Biochemist: The target is UPF0102 protein C12CBH8_17310, from Eubacteriales.

Target sequence: MTPAEKGVFGEQIATILLEKKGYAIVDRRYRTRWGEIDIIAQKERYLVFVEVKTRSLSAIAAPKEWVDAAKQRHIVKTASLYWMEHGPDLQPRFDVVEIVLTEDRPLVRHIENAFDAGDAFGSA

Starting minibinder sequence: MKKKIIIIKIIFRDKNGDETVLEFELDENGKLLSLKYYDKDANGNIREKPISKEEEENAKALAEALDVAYEMDLGDEDGEMEIEIRREEVEVR

This is the structural model for those sequences.
């Protein structure tokens, strides 16, 4: 697979995984000048901003190590714009879906609350 | 003579045996003929699901990337999910 095909594959796997876990997919590849959110999903009172990552087994690490602080800030800023426009009454949450390439079988992990934006989304 | 159709399925199966399936139908040259998305419960009952614009746009690239049949294992912290990819050739008139 090319890098572009890996991205499409990973996003599609993550989308179906989330739907099967009861999430509604409300947007994909939401872009602003500051960044892009791969998948935006909703479950109950949560508005969930999902980063999809593909990596090799040799790079196994904690989820937060795969989304560095600079990228987290960009994701949080982009997510805040979406949240204000589409769901300010929902609880924001930042997840990662990882596709870990092992030998010939990819593994998928869904990491809820992969990083915390704290109360960055507002005064409430 | 007979024509061949290639069926590719990505099957997501939960611990209860309920499946979600994305199904690609290709001609023998790899041209996408149809895309189906559905749930199938453990008793075999099927409920069709809407296909998003993104899924339609990506379907050809996905089908081309999935030229070989293989199985995938899926695990997450809150539950167990299996992902299976099947490829079949079917003759039609």
């Amino acid at each position: 697979m090319t890098p572009a095909e890996k991205g499409v594959f990973g996003e599609q796997i993550a989308t179906i995984l989330l739907e099967k876990k009861g999430y509604a997919i409300v947007d994909r590849r939401y872009r602003t000048r500051w960044g892009e959110i791969d998948i935006i999903a909703q479950k109950e009172r949560y508005l969930v901003f999902v980063e999809v990552k593909t990596r090799s087994l040799s790079a196994i690490a904690a989820p937060k190590e795969w989304v560095d602080a600079a990228k987290q800030r960009h994701i949080v800023k982009t997510a805040s714009l979406y949240w204000m426009e589409h769901g300010p009454d929902l609880q924001p949450r930042f997840d990662v879906v990882e596709i870990v390439l092992t030998e010939d079988r990819p593994l998928v992990r869904h990491i809820e609350n992969a990083f915390d934006a704290g109360d960055a989304f507002g005064s409430a | 003579m007979k024509k061949k159709i290639i069926i590719i399925k990505i099957i997501f199966r939960d611990k209860n045996g309920d499946e979600t399936v994305l199904e690609f139908e290709l001609d023998e040259n790899g041209k996408l003929l149809s895309l189906k998305y559905y749930d199938k419960d453990a008793n075999g009952n099927i409920r069709e699901k809407p296909i998003s614009k993104e899924e339609e746009e990506n379907a050809k690239a996905l089908a081309e990337a999935l030229d070989v049949a293989y199985e995938m294992d899926l695990g997450d912290e809150d539950g167990e999910m299996e992902i299976e990819i099947r490829r079949e050739e079917v003759e039609v008139r």

All structures and binding outcomes here are computed predictions, not measurements.

What does the replacement M72I, in the binder's fifth strand, do?

Structural biologist: Predicted binding is weaker, so the start remains the running best. Binder Met72 rests against target Phe9 and Pro106. Branched isoleucine may fit there less readily than flexible methionine, but this design has no reliable pose to check.

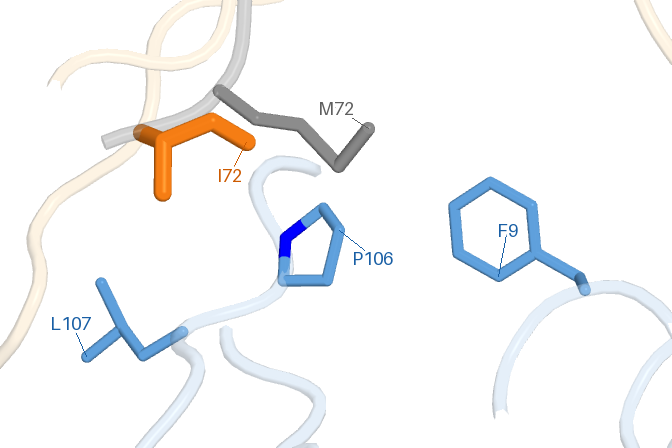
M72I overlaid on the earlier pose, with the old side chain gray, the new one orange, and target Phe9, Pro106 and Leu107 blue. Throughout, dashed lines are the polar contacts of just the one model drawn; the text goes by what most predictions agree on, which may be fewer bonds.

Biochemist: What about I10V, in the first strand?

Structural biologist: Computed binding goes down sharply. Binder Ile10 only grazes target Ile13, and the valine design cannot be placed confidently. So slight a contact doesn't explain the drop; perhaps the missing carbon matters to the binder's own packing.

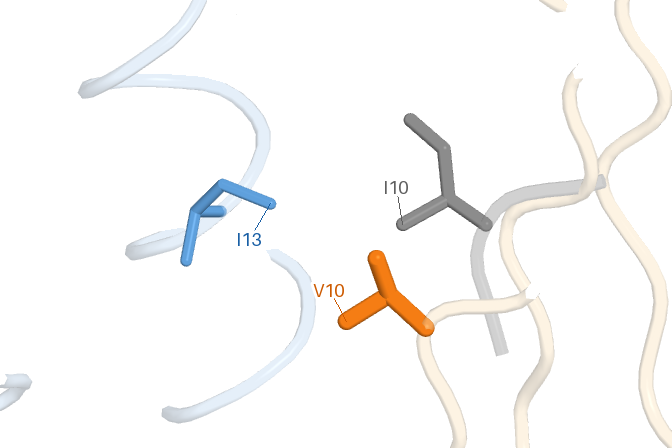
I10V beside target Ile13.

Biochemist: And E71W, in a loop?

Structural biologist: It is strongly disfavored by the calculation. Binder Glu71 has no persistent contact with the target, and exchanging its charge for a bulky aromatic ring leaves the pose uncertain. The contacts offer no explanation.

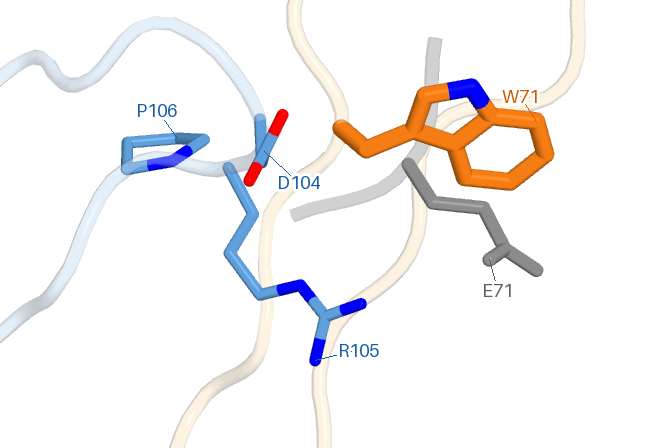
E71W with target Asp104, Arg105 and Pro106.

Biochemist: How does M72Y fare together with I85L, in the sixth strand?

Structural biologist: Predicted affinity is far lower than the start's. Binder Met72 and Ile85 both lie against target Phe9, and no dependable pose emerges after the change. Packing around that ring may be sensitive to shape, though neither replacement can be blamed alone.

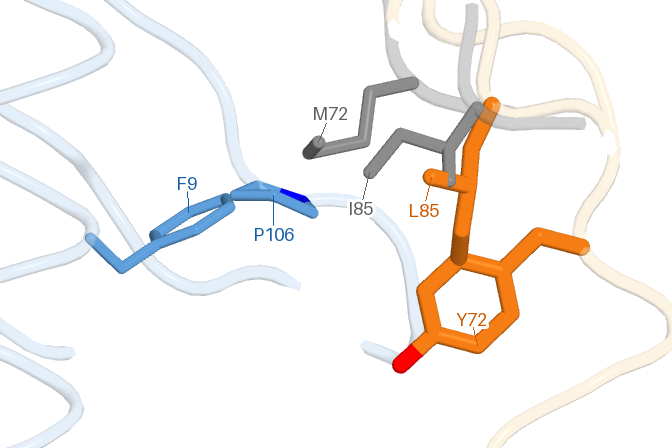
M72Y and I85L overlaid on the earlier pose, with target Phe9 and Pro106.

Biochemist: What happens with A65I, in the helix?

Structural biologist: This design is expected to be a weaker binder. Binder Ala65 sits against target Met1 and Glu5. Isoleucine may be too large for that spot, although its placement is unresolved.

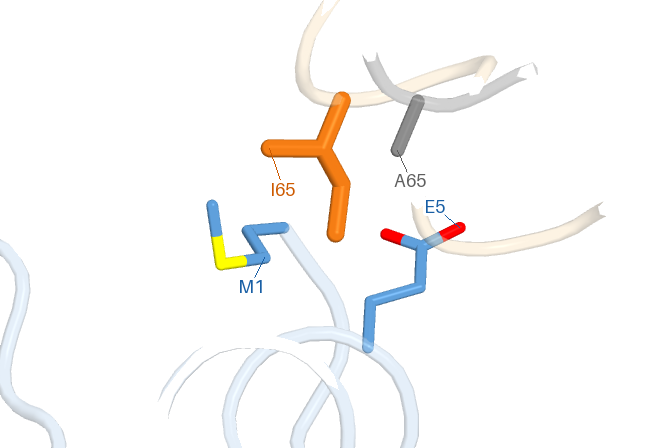
A65I beside target Met1 and Glu5.

Biochemist: And the loop replacement D76N?

Structural biologist: Computed binding goes down, and the start is still the running best. Binder Asp76 only brushes target Leu17, Lys21, Val108 and His110. Asparagine removes a negative charge that might complement the lysine, but without a trustworthy pose that is conjecture.

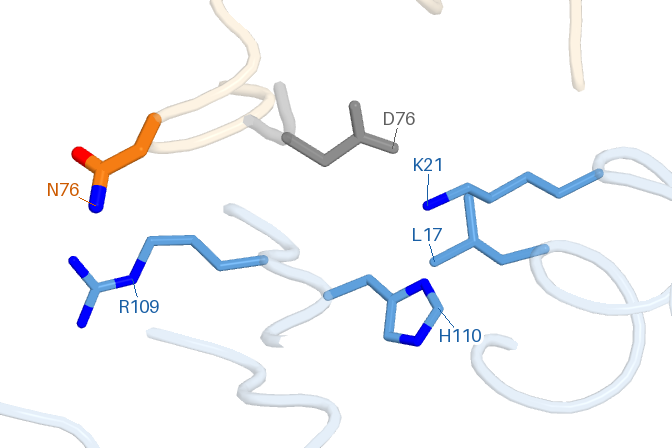
D76N overlaid on the earlier pose, with target Leu17, Lys21, Arg109 and His110.

Biochemist: What does L74M do in the fifth strand?

Structural biologist: Predicted binding is much stronger, making this the running best. Binder Leu74 leans on target Val108, whereas Met74 meets target Phe9 and Pro106 and makes a backbone hydrogen bond to Arg105. The longer, unbranched side chain plausibly reaches that hydrophobic patch more easily. The gain comes despite binder Glu54 now lying near the like charge of target Asp27.

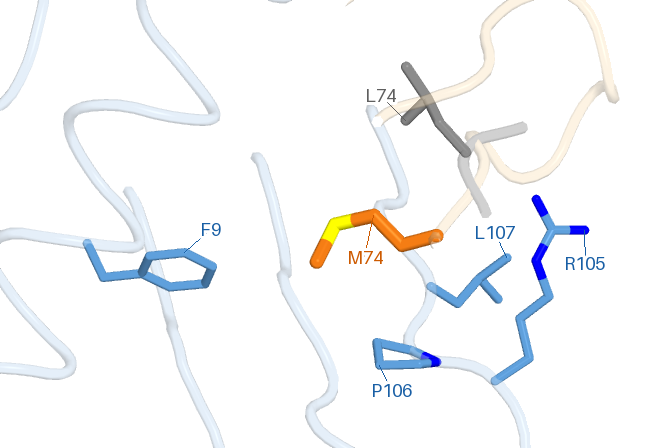
L74M, with the old binder overlaid on the new pose, near target Phe9, Arg105, Pro106 and Leu107.

Biochemist: With Met74 in place, what about M81Y, in a loop?

Structural biologist: Predicted affinity is higher, and the replacement is carried forward. Binder Met81 contacts target Leu17 and Lys20; Tyr81 keeps both and adds Lys21. A broad ring probably suits the surface formed by the leucine and the lysines' hydrocarbon stems.

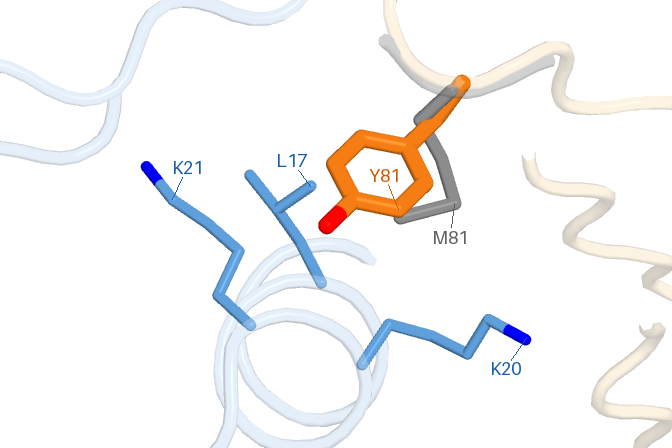
M81Y with target Leu17, Lys20 and Lys21.

Biochemist: How does F12L, in the first strand, do alongside M74L?

Structural biologist: Computed binding falls far below the running best. Binder Phe12 covers target Ile13, Ile16, Leu17 and Lys20, and the smaller leucine loses Ile13. Binder Leu74 keeps target Pro106 but trades Phe9 for Val108. Elsewhere, binder Ile10 and Ile83 gain packing while Thr20 and Met72 lose some. Undoing L74M probably contributes, so the cost of F12L itself is unknown.

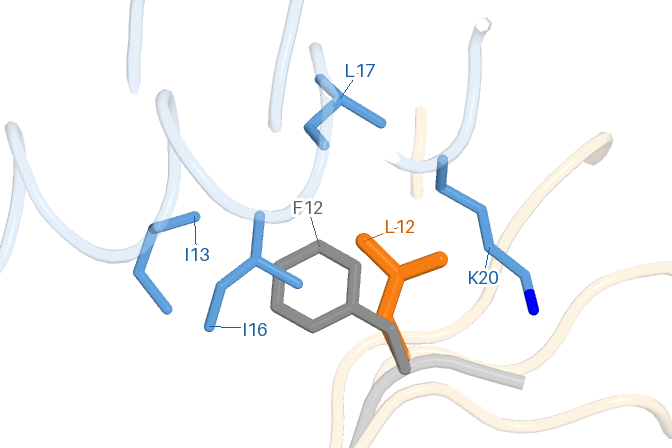
F12L with target Ile13, Ile16, Leu17 and Lys20.

Biochemist: What about T20Y and Y37K, in the second and third strands?

Structural biologist: The pair is heavily disfavored by the calculation, with no settled pose. Binder Thr20 touches target Ile16 and Lys20, while binder Tyr37 lies on Ile16 and hydrogen-bonds to target Glu19. Crowding at position 20 or loss of the ring at 37 could each be responsible.

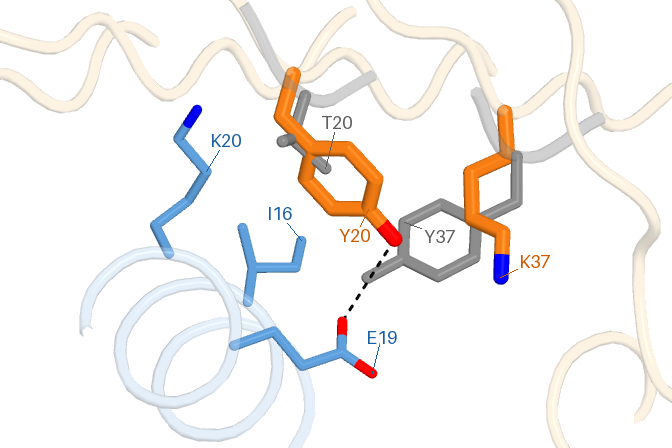
T20Y and Y37K with target Ile16, Glu19 and Lys20.

Biochemist: And the neighboring loop replacements D76Y and E77Y?

Structural biologist: Predicted binding is much weaker. Binder Asp76 scarcely reaches target Leu107 and Val108, but binder Glu77 pairs its backbone with Val108 and both packs against and forms a salt bridge with target Arg109. Tyrosine cannot supply that charge, which may matter, though the replacements come together and the new pose is unreliable.

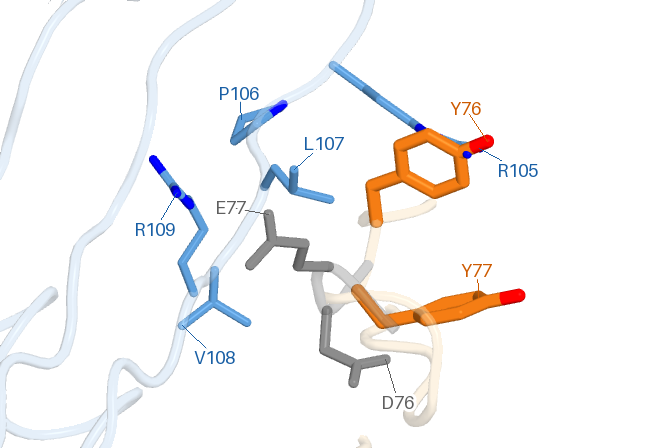
E77Y and D76Y overlaid on the earlier pose, with target Arg105 through Arg109.

Biochemist: What comes of F12Y with D76E?

Structural biologist: This is expected to be a far weaker binder, and its placement is uncertain. Tyrosine adds a hydroxyl where binder Phe12 meets the largely nonpolar patch around target Ile13, Ile16 and Leu17, while glutamate lengthens the lightly engaged binder Asp76. Burying a hydroxyl could be costly, but this design doesn't isolate that effect.

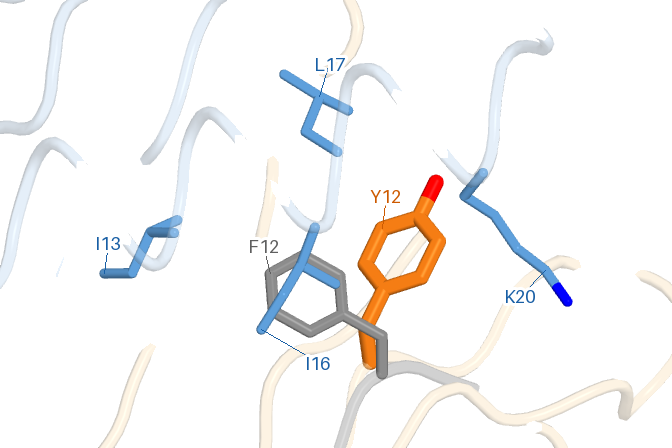
F12Y with target Ile13, Ile16, Leu17 and Lys20.

Biochemist: How about N58D, in the helix, with D76M?

Structural biologist: Predicted affinity is much lower. Binder Asp58 retains asparagine's contact with target Val8 and adds salt bridges to Arg28 and Arg29. Binder Met76 turns a glancing contact into packing against target Leu17 and Val108. However, binder Glu55 loses its hydrogen bond and packing with target Gln12. With so much apparently gained, the contacts don't readily explain the drop.

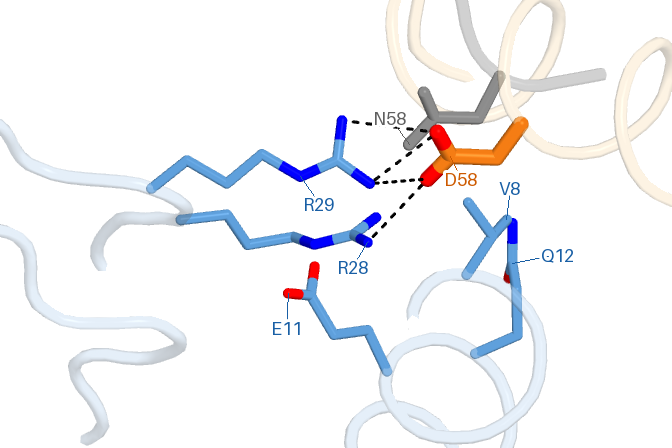
N58D with target Val8, Glu11, Gln12, Arg28 and Arg29.

Biochemist: And N58L alone?

Structural biologist: Computed binding goes down steeply, with no convincing pose. Although binder Asn58 touches target Val8, charged and polar target residues lie nearby, and leucine may suit them poorly because its side chain cannot hydrogen-bond.

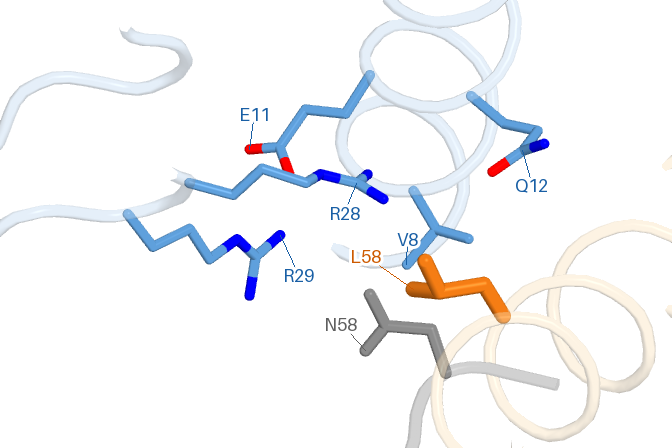
N58L with target Val8, Glu11, Gln12, Arg28 and Arg29.

Biochemist: What about N58Q?

Structural biologist: Predicted binding is about the same, so the running best keeps Asn58. Glutamine preserves the contact with target Val8 and hydrogen-bonds to Arg28. Binder Tyr37 gains packing against target Glu19, while binder Ala65 loses target Met1. A neutral amide of either length seems acceptable here.

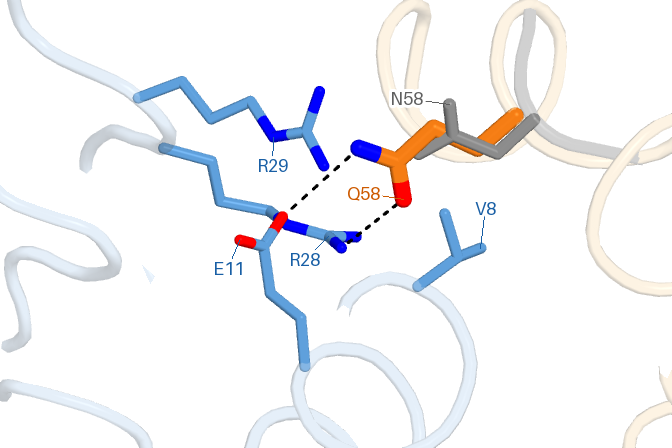
N58Q with target Val8, Glu11, Arg28 and Arg29.

Biochemist: What do V68S, in a loop, and G75I, in the fifth strand, do together?

Structural biologist: Computed binding goes up, and both join the running best. Binder position 68 has no lasting target contact as either valine or serine. Binder Gly75 already makes a backbone hydrogen bond with target Val108; Ile75 keeps it, adds another with Pro106, and lays its side chain against Arg105 and Leu107. Binder Met74 also gains target Ile13, while binder Thr20 loses Ile16. Isoleucine favors strand geometry and may steady this pairing, though a contribution from the serine cannot be excluded.

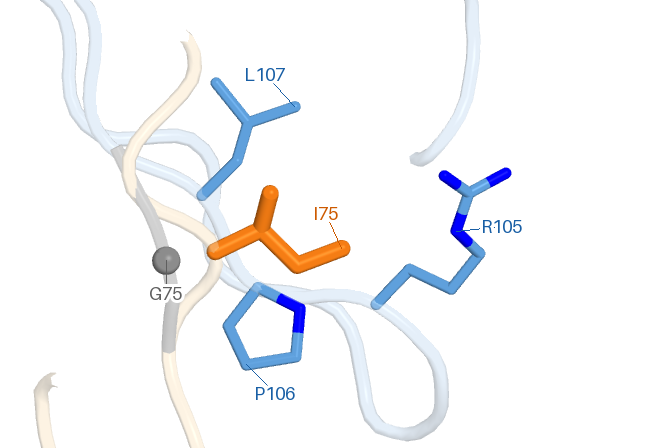
G75I with target Arg105, Pro106 and Leu107.

Biochemist: How do the helix replacements E55R and A61Q fare?

Structural biologist: They are disfavored by the calculation and are not kept. Binder Glu55 packs against and hydrogen-bonds to target Gln12. Arg55 hydrogen-bonds to target Gln12 and Thr15 and forms a salt bridge with Glu19, but approaches the positive Arg28. Binder position 61 goes from skimming target Glu5 to resting on Val8. Meanwhile, binder Leu22 and Ala65 lose target Gln12 and Met1, respectively. Repulsion and lost packing may outweigh the new bonds.

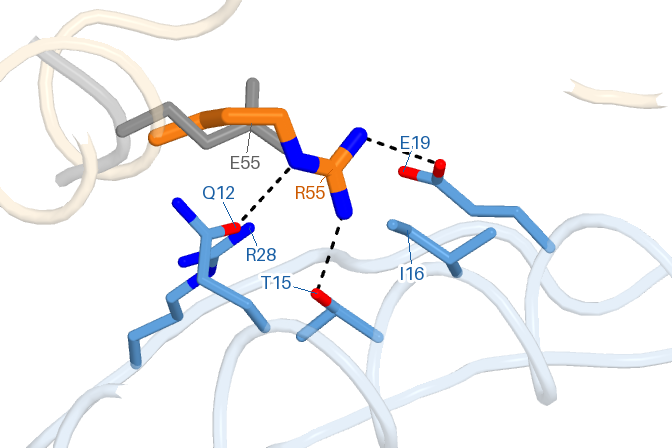
E55R with target Gln12, Thr15, Ile16, Glu19 and Arg28.

Biochemist: And L62T, in the same helix?

Structural biologist: Predicted affinity is lower, so the running best stands. Binder Leu62 spans target Val8, Phe9 and Gln12, and the shorter, more polar threonine misses Phe9. Binder Tyr37 also loses target Ile16, and binder Glu55 loses Gln12. New packing by binder Asn58, Met74 and Glu77 apparently doesn't compensate.

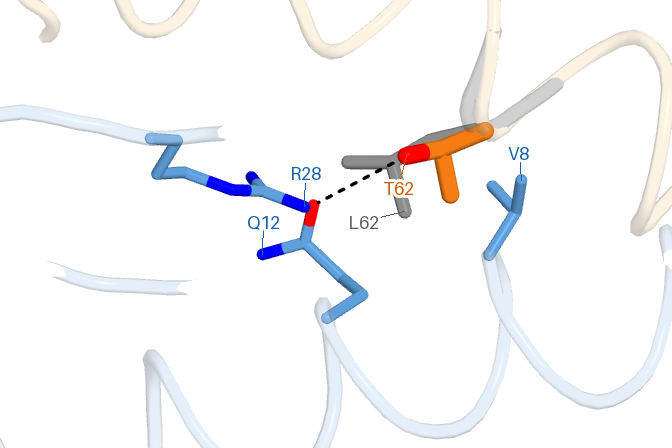
L62T, with the old binder overlaid on the new pose, near target Val8, Gln12 and Arg28.

Biochemist: Which design is best overall?

Structural biologist: The one carrying V68S, L74M, G75I and M81Y. It is expected to be a much stronger binder than the start, and its interface is predicted with confidence.

Final sequence: MKKKIIIIKIIFRDKNGDETVLEFELDENGKLLSLKYYDKDANGNIREKPISKEEEENAKALAEALDSAYEMDMIDEDGEYEIEIRREEVEVR

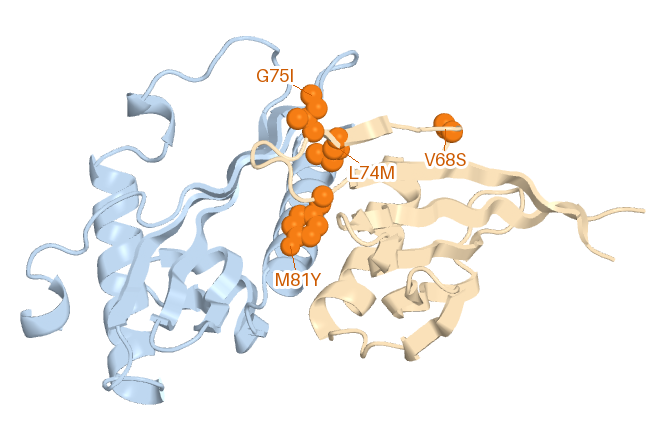
The final complex, with the target pale blue, the binder pale orange, and the side chains from V68S, L74M, G75I and M81Y as orange spheres.

Biochemist: What does this target want from a binder?

Structural biologist: The predictions favor well-fitted hydrophobic cover along the target helix from Val8 to Lys21. Binder Leu62, Leu66, Ile85 and a flexible Met74 gather around target Phe9, with binder Met72 on nearby Pro106. Farther along, aromatic rings do the work: binder Phe12 over target Ile13, Ile16 and Leu17, binder Tyr37 at Ile16 and Glu19, and binder Tyr81 against Leu17, Lys20 and Lys21.

They also favor backbone pairing with target Pro106 and Val108, with a branched hydrophobic residue at binder position 75 and an acidic one at 77 facing target Arg109. On the binder's helix, they prefer a neutral amide at 58 and a small side chain at 65.

The calculations argue against shortening binder Ile10 or Leu62, or placing isoleucine at 72, tryptophan at 71 or leucine at 58. Every design replacing binder Phe12 or Asp76 also has weaker predicted binding, though mostly alongside other changes. Extra salt bridges are no guarantee: the predicted gains here accompany broader packing and backbone hydrogen bonds.